The target was a bacterial ABM domain-containing protein. Its binding site was a largely helical surface on which nonpolar and aromatic side chains lay among polar ones, bordered by loops that included an acidic stretch.

Target sequence: MPHILEMPCFKIKDGVSEADFLRAHEKFNREFMSKQKGYVSHSLIRNGAKWFDVAVWDSVASKQKAYIDIYKYDGIEEYMSFIDQEGTDDDIPLYTVVTTY

The starting design, a 90-residue helical minibinder, was the first reference: MLTKREKVYVELMVRNSKMIEDSYKIYKRGKFSEEGKEPVEFFAGVYKDFYKVFKKEGLENLPIAEALKKLSDEDKKKLLKLYLKHLEKI

Folding the sequences together gives this model.
């Protein structure tokens, strides 16, 4: 089964400390993402004011299960509070990881 | 009016909207792996409940993400209740 990659694009809210957001993102990865079955990797990248949350899963099913279980994560409200919902993409394509060296 | 927590969950539903739509398509075809059965059935069940609300509001022909954004806060709460009910089953 090939790995799959997603990279939702978003902006953080005006007036938010980037350092505070980066701490919240690290916490989100440590407490939730990295513990999910089928988690492969999680990278945060940016281009100016646009942020991309790159996640690789071992299967579509693993990603789907994580997105179901995120409602049970106690820290999700805190993490989402940093994110400008109006600046977030609604359609998040899935990519097949053909190869990684 | 949506609480802060409800707004977060509605946004998560928006992020999940493509998966909900795609899972319903897969579900209707009936050809999916044993590994993918649980999440496909979960999102397909969500789709069916959301469709009933969207149809009543004349929004059934829009992508779910767009339809969610057009709903009143009261209807968003209704959809959230339906979504959480599915979550309780698993």
């Amino acid at each position: 089964m090939p790995h799959i990659l997603e990279m939702p694009c978003f902006k953080i809210k005006d007036g938010v400390s980037e350092a505070d957001f980066l701490r919240a993102h690290e916490k989100f990865n440590r407490e939730f993402m990295s513990k999910q079955k089928g988690y492969v990797s999680h990278s945060l990248i940016r281009n100016g004011a646009k942020w991309f949350d790159v996640a690789v899963w071992d299967s579509v099913a693993s990603k789907q299960k994580a997105y179901i279980d995120i409602y049970k994560y106690d820290g999700i409200e805190e993490y989402m509070s940093f994110i400008d919902q109006e600046g977030t993409d609604d359609d998040i394509p899935l990519y097949t990881v053909v190869t990684t060296y | 009016m949506l609480t802060k927590r409800e707004k977060v969950y509605v946004e998560l539903m928006v992020r999940n909207s493509k998966m909900i739509e795609d899972s319903y398509k897969i579900y209707k075809r009936g050809k999916f792996s044993e590994e993918g059965k649980e999440p496909v059935e979960f999102f397909a069940g969500v789709y069916k409940d959301f469709y009933k609300v969207f149809k009543k509001e004349g929004l059934e022909n829009l992508p779910i993400a767009e339809a969610l954004k057009k709903l009143s806060d009261e209807d968003k709460k209704k959809l959230l209740k339906l979504y959480l009910k599915h979550l309780e089953k698993i």

All structures and binding effects were computational predictions, not experimental measurements. Every change below was made in the binder.

The first variant combined R5->K and Y9->F in helix 1. R5 had grazed target E77, while Y9 had packed against target Y71 and hydrogen-bonded with it. Predicted affinity was essentially unchanged, and the reference stayed. F9 kept the packing without the hydrogen bonds, suggesting that the ring mattered more than its hydroxyl.

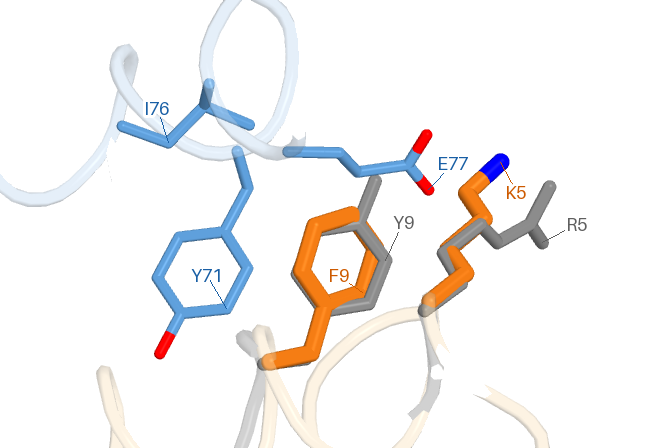
Y9->F and R5->K near target Y71, I76 and E77, with old side chains gray, new ones orange and target residues blue. In every panel, a dashed line is a polar contact in that particular model; the text follows the consensus of the predictions, so the two can differ.

N16->L and L87->F replaced a helix 1 residue lying against target Y67 and a helix 4 residue against target I68 and Y71. The pair was predicted to diminish binding. Both contacts persisted and F87 reached target K72, but binder L12 lost target I70, perhaps because the added bulk shifted the helices.

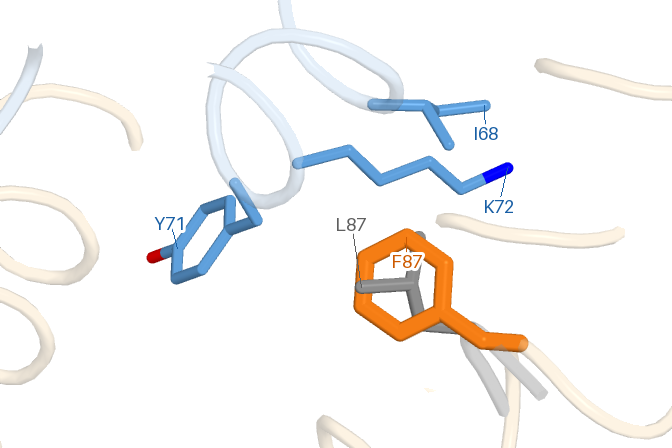
L87->F beside target I68, Y71 and K72.

In helix 2, E35->L and F43->P were tested together. E35 had hydrogen-bonded to target S59 and touched A61; F43 had packed against target Q64 and I68. The result was a large predicted loss. Neither new residue held a steady contact, and proline, lacking a backbone NH, may also have distorted the helix.

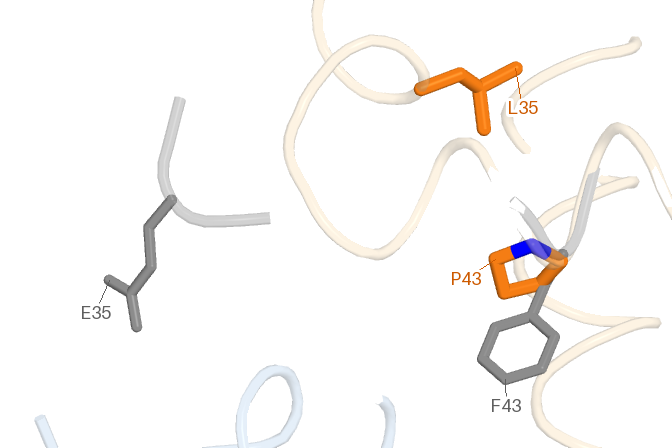
E35->L and F43->P, with the old binder laid onto the new pose and no target residue close enough to draw.

N16->A and Y83->L trimmed side chains that had rested on target Y67 and Y71, respectively. This variant was a better predicted binder and became the reference. A16 only brushed Y67, L83 still met Y71, and binder L12 gained target I76, although binder L87 lost target I68. Smaller residues may have let the helices settle more snugly.

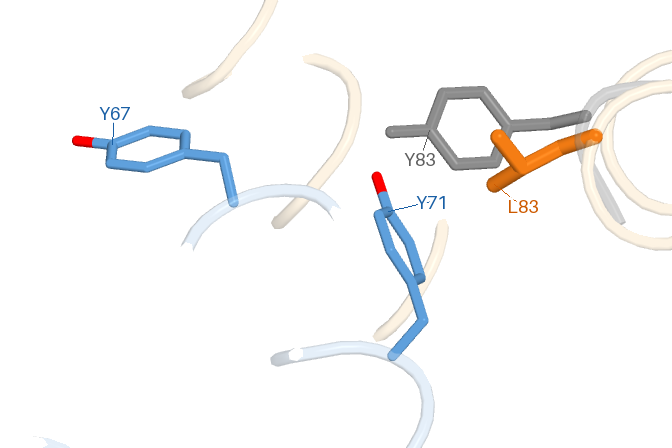
Y83->L with target Y67 and Y71.

The next variant carried Y9->K, R15->Y, F42->I and L87->M. Y9 and L87 had contacted target Y71, R15 target M80, and F42 target I68. Predicted affinity was much lower. Y15 added hydrogen bonds to target Q85 and T88, but M87 traded Y71 for I68. Losing the rings at 9 and 42 plausibly outweighed the new bonds.

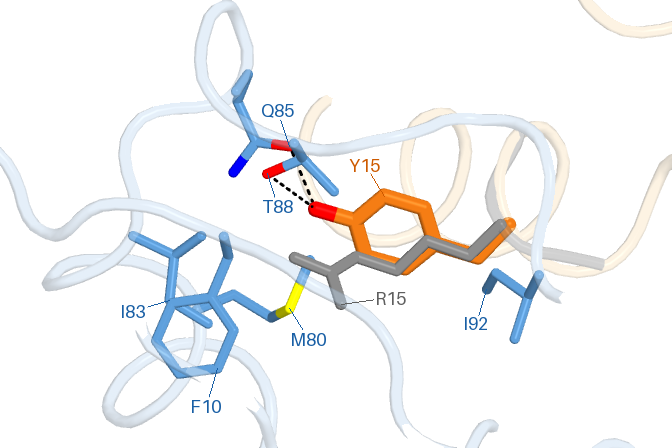
R15->Y among target F10, M80, I83, Q85, T88 and I92.

L12->M, F42->L, F43->I and K69->R largely preserved side-chain character. L12 had nestled among target I70, Y71, I76 and M80; F42 had met target I68, and F43 target Q64, Y67 and I68; K69 had formed a salt bridge with target D90. The predicted effect was strongly negative. The bridge survived, but M12 lost M80 and I43 lost Y67, suggesting that shape mattered as well as hydrophobicity.

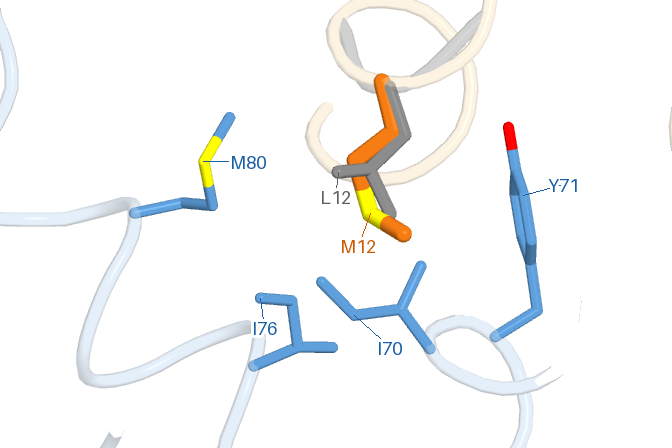
L12->M among target I70, Y71, I76 and M80.

E11->I, E35->R, E38->L and F43->M removed three acids and a ring. E11 had touched target Q85, E35 and E38 had skimmed target S59, A61 and K65, and F43 had covered target Q64, Y67 and I68. Predicted binding held about level, so the reference was retained. R35 formed a salt bridge with target D58, I11 added target M80, and L38 packed on K65. These gains may have offset M43 keeping only I68 and binder L12 losing target I76 and M80.

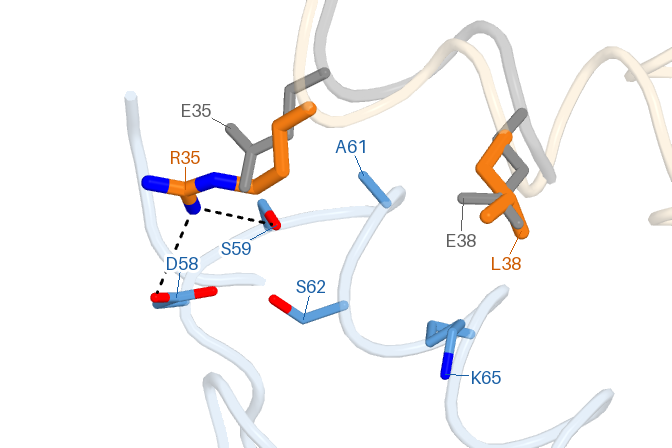
E35->R and E38->L near target D58, S59, A61, S62 and K65.

R5->W and E11->Q altered helix 1 where it had brushed target E77 and packed on target Q85. The variant was a poorer predicted binder. W5 now lay against E77 and Q11 added target M80, so the contacts did not explain the result.

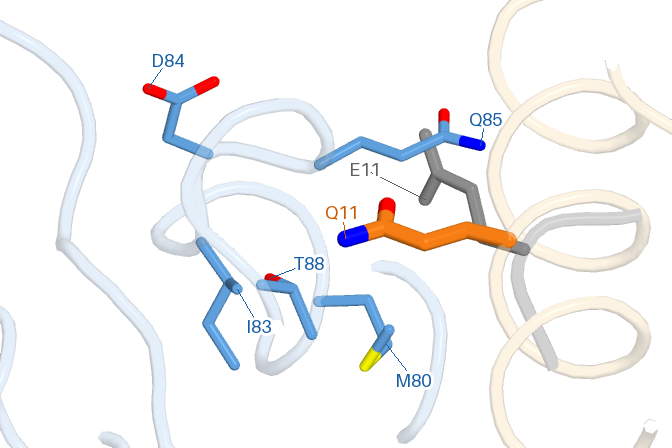
E11->Q near target M80, I83, D84, Q85 and T88.

V14->L, at a position in marginal contact with target D90, was paired with F43->S, which removed the ring from target Q64, Y67 and I68. A predicted loss followed. L14 remained peripheral and S43 made no lasting contact, making the missing packing a likely cause. Binder E35 also came near the like-charged target D58.

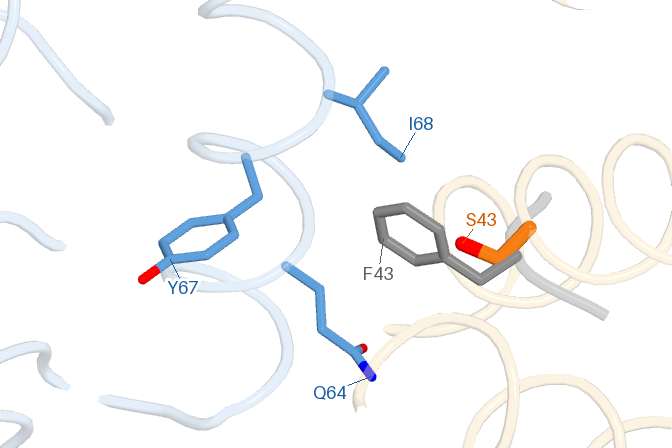
F43->S opposite target Q64, Y67 and I68.

Y9->M and F42->D replaced the aromatic residues against target Y71 and I68. Together they were predicted to diminish binding sharply. No reliable bound arrangement emerged, but placing a carboxylate against a nonpolar isoleucine would be expected to carry a desolvation cost.

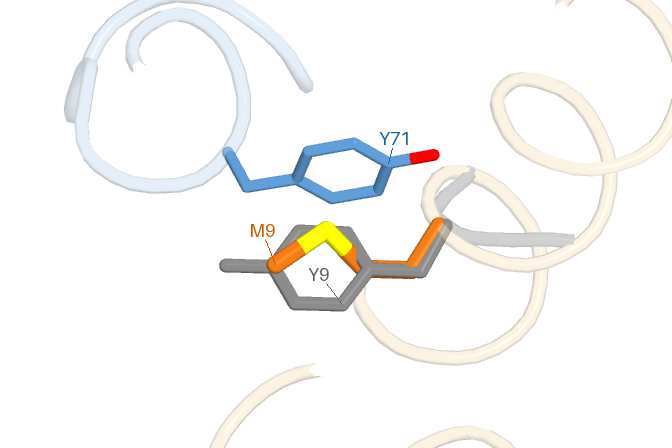
Y9->M beside target Y71.

L12->F enlarged the residue seated among target I70, Y71, I76 and M80, while E35->I replaced one grazing target S59 and A61. Predicted affinity was far lower. F12 kept its neighbors and I35 met target V60 and Q64, but binder S23 and F43 lost Q64, and binder P39 lost A61. Either change might have tilted the binder.

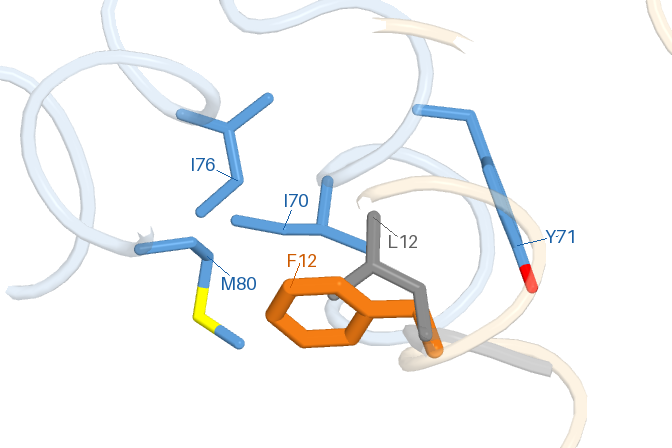
L12->F among target I70, Y71, I76 and M80.

Another variant combined R15->Y, K18->H, E38->Y and F43->V. R15 had packed on target M80, K18 and E38 had lightly touched target D91 and K65, and F43 had spanned target Q64, Y67 and I68. It was a much poorer predicted binder. The complex could not be modelled with confidence, leaving the cause uncertain, though valine offered less reach than phenylalanine.

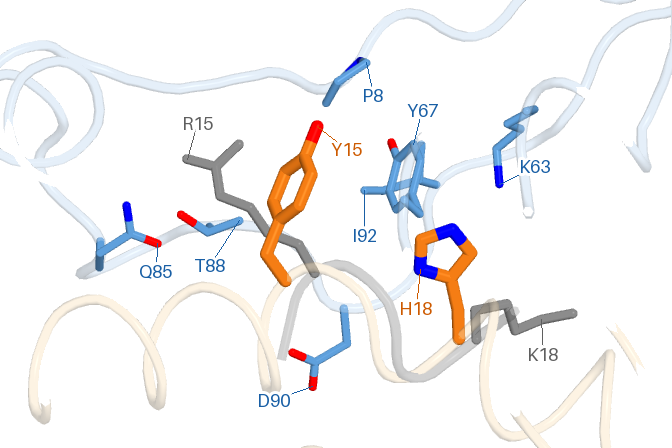
R15->Y and K18->H near target P8, K63, Y67, Q85, T88, D90 and I92.

E35->R, F42->G, L83->F and I90->G came next. F42 had packed on target I68 and L83 on target Y71; E35 had skimmed target S59 and A61, and the terminal I90 target I68 and K72. The predicted loss was large. F83 retained Y71, but neither glycine held a contact and R35 merely approached target D58. Glycine at 42 probably cost both packing and helix stability.

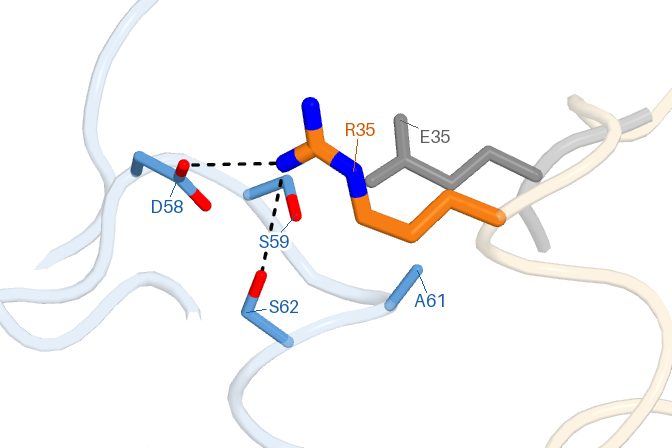
E35->R near target D58, S59, A61 and S62.

R5->K and Y9->F returned, now with M13->L and E57->A. R5 had grazed target E77, Y9 and the M13 backbone had hydrogen-bonded with target Y71, and E57 had no steady target contact. The combination was predicted to boost binding and became the reference. F9 packed on Y71, while L13 only brushed it. The returning pair had been neutral earlier, hinting that L13 or A57 helped, perhaps by stabilizing the binder; the contacts offered no explanation.

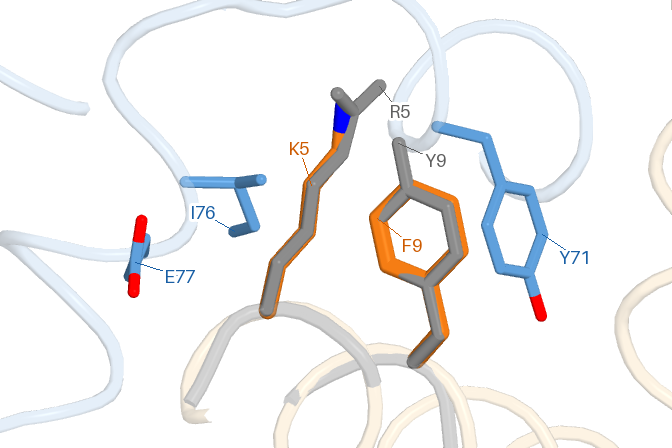
Y9->F and R5->K beside target Y71, I76 and E77.

K4->F, L12->Q, A65->G and K69->N were then combined. K4 had skimmed target E77, L12 had occupied the patch of target I70, Y71, I76 and M80, and in helix 3, A65 had packed on target D90 while K69 salt-bridged it. The predicted effect was negative. F4 packed on target E77 and S81, but Q12 kept only Y71 and the salt bridge vanished. A polar amide probably suited that oily patch poorly.

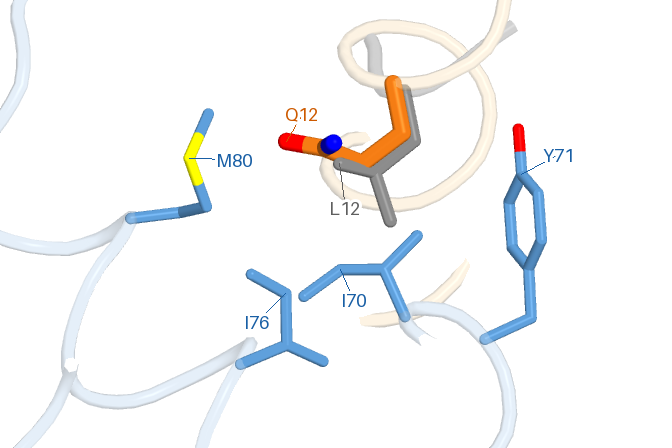
L12->Q facing target I70, Y71, I76 and M80.

V8->A, E11->A, G36->Q and I90->V formed the next set. V8 had contacted target I76, E77 and M80, and E11 target M80 and Q85; G36 had grazed target A61 and Q64, and I90 had made a backbone hydrogen bond to target K72. A predicted gain made this the reference. A8 kept M80, A11 kept Q85, V90 kept the bond and Q36 packed on A61. Binder K4 and M19 gained target E77 and K63, respectively, so trimming helix 1 may have improved its seating.

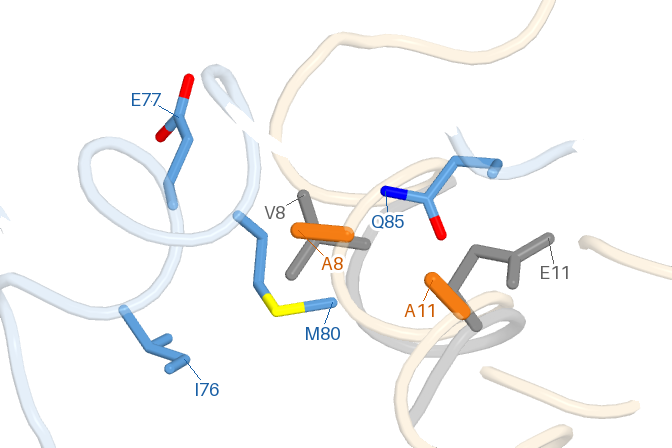
V8->A and E11->A near target I76, E77, M80 and Q85.

A16->V, E35->I, P39->M and A65->S followed. A16, P39 and A65 had packed on target Y67, Q64 and D90, respectively, while E35 had skimmed target S59 and A61. Predicted affinity was markedly lower. M39 added target K65 and I68, and S65 hydrogen-bonded to D90, but binder M19, Q36 and F43 lost target K63, A61 and Y67. Extra bulk at 16 or 39 may have wedged the surfaces apart.

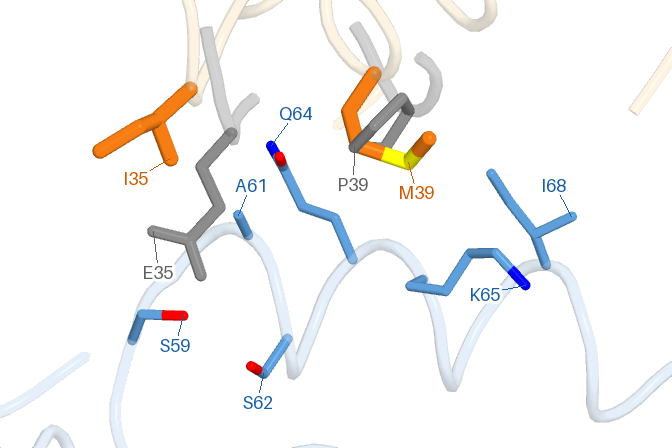
P39->M and E35->I near target S59, A61, S62, Q64, K65 and I68.

K5->N, E35->V, F43->M and V90->F were made together. K5 had brushed target E77 and E35 target S59 and A61; F43 had packed on target Y67 and I68, and the V90 backbone had bonded to target K72. The predicted effect was severely negative. F90 added target K65 and I68, but both M43 and binder A16 lost Y67. M43 had been tolerated earlier, possibly through compensating contacts absent here.

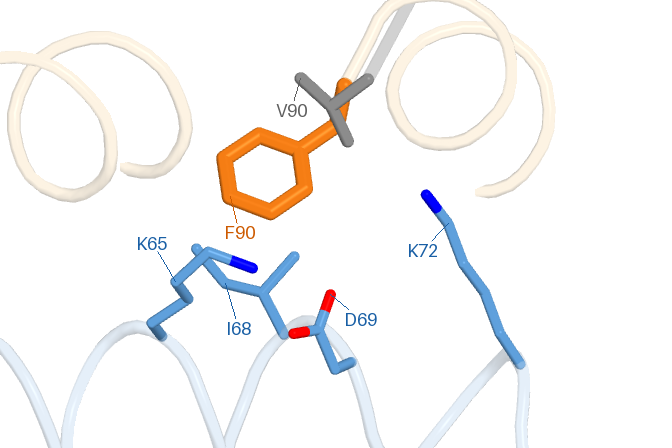
V90->F near target K65, I68, D69 and K72.

A8->M, E38->D, F42->M and L87->R altered residues that had packed on target M80, grazed K65, and packed on I68 and Y71, respectively. This variant was a far poorer predicted binder. No dependable binding geometry was obtained, though crowding at 8, the lost ring at 42 and charge at 87 were all plausible causes.

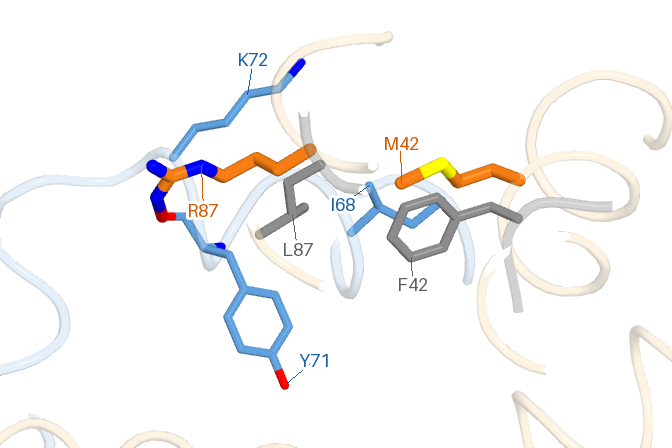
L87->R and F42->M near target I68, Y71 and K72.

The best design was therefore the reference carrying R5->K, V8->A, Y9->F, E11->A, M13->L, N16->A, G36->Q, E57->A, Y83->L and I90->V. Its interface was modelled with confidence, and its predicted affinity was far higher than that of the start.

Final sequence: MLTKKEKAFVALLVRASKMIEDSYKIYKRGKFSEEQKEPVEFFAGVYKDFYKVFKKAGLENLPIAEALKKLSDEDKKKLLKLLLKHLEKV

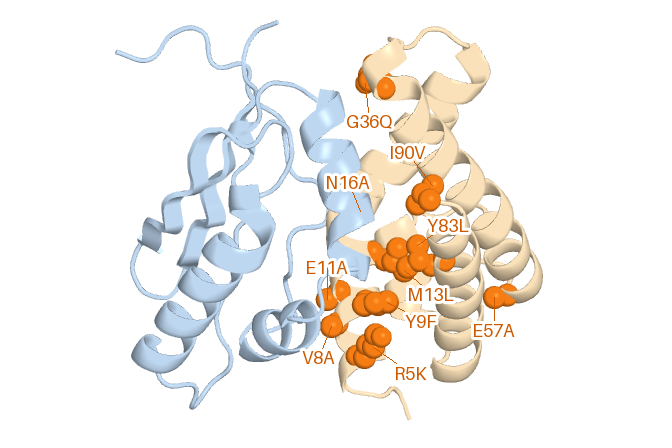
The final complex, with the target pale blue, the binder pale orange and side chains that differ from the start as orange spheres.

Because changes always came in groups, individual preferences remained inferences. The predictions favored close nonpolar packing on the target's helices. Binder position 12 suited leucine, which fitted among target I70, Y71, I76 and M80; variants with methionine, phenylalanine or glutamine there all fared worse. Target Y71 was best surrounded by an aromatic ring at binder position 9 and leucines at 83 and 87. Target Y67 and I68 favored the binder's F42 and F43 pair: every variant replacing F42 brought a large predicted loss, and replacement of F43 was tolerated only once.

Around this core, the predictions favored alanine at binder positions 8, 11 and 16, facing target M80, Q85 and Y67. They argued against crowding 8 or 16, against putting charge, glycine or proline in place of the core side chains, and against trading core packing for extra contacts at the rim.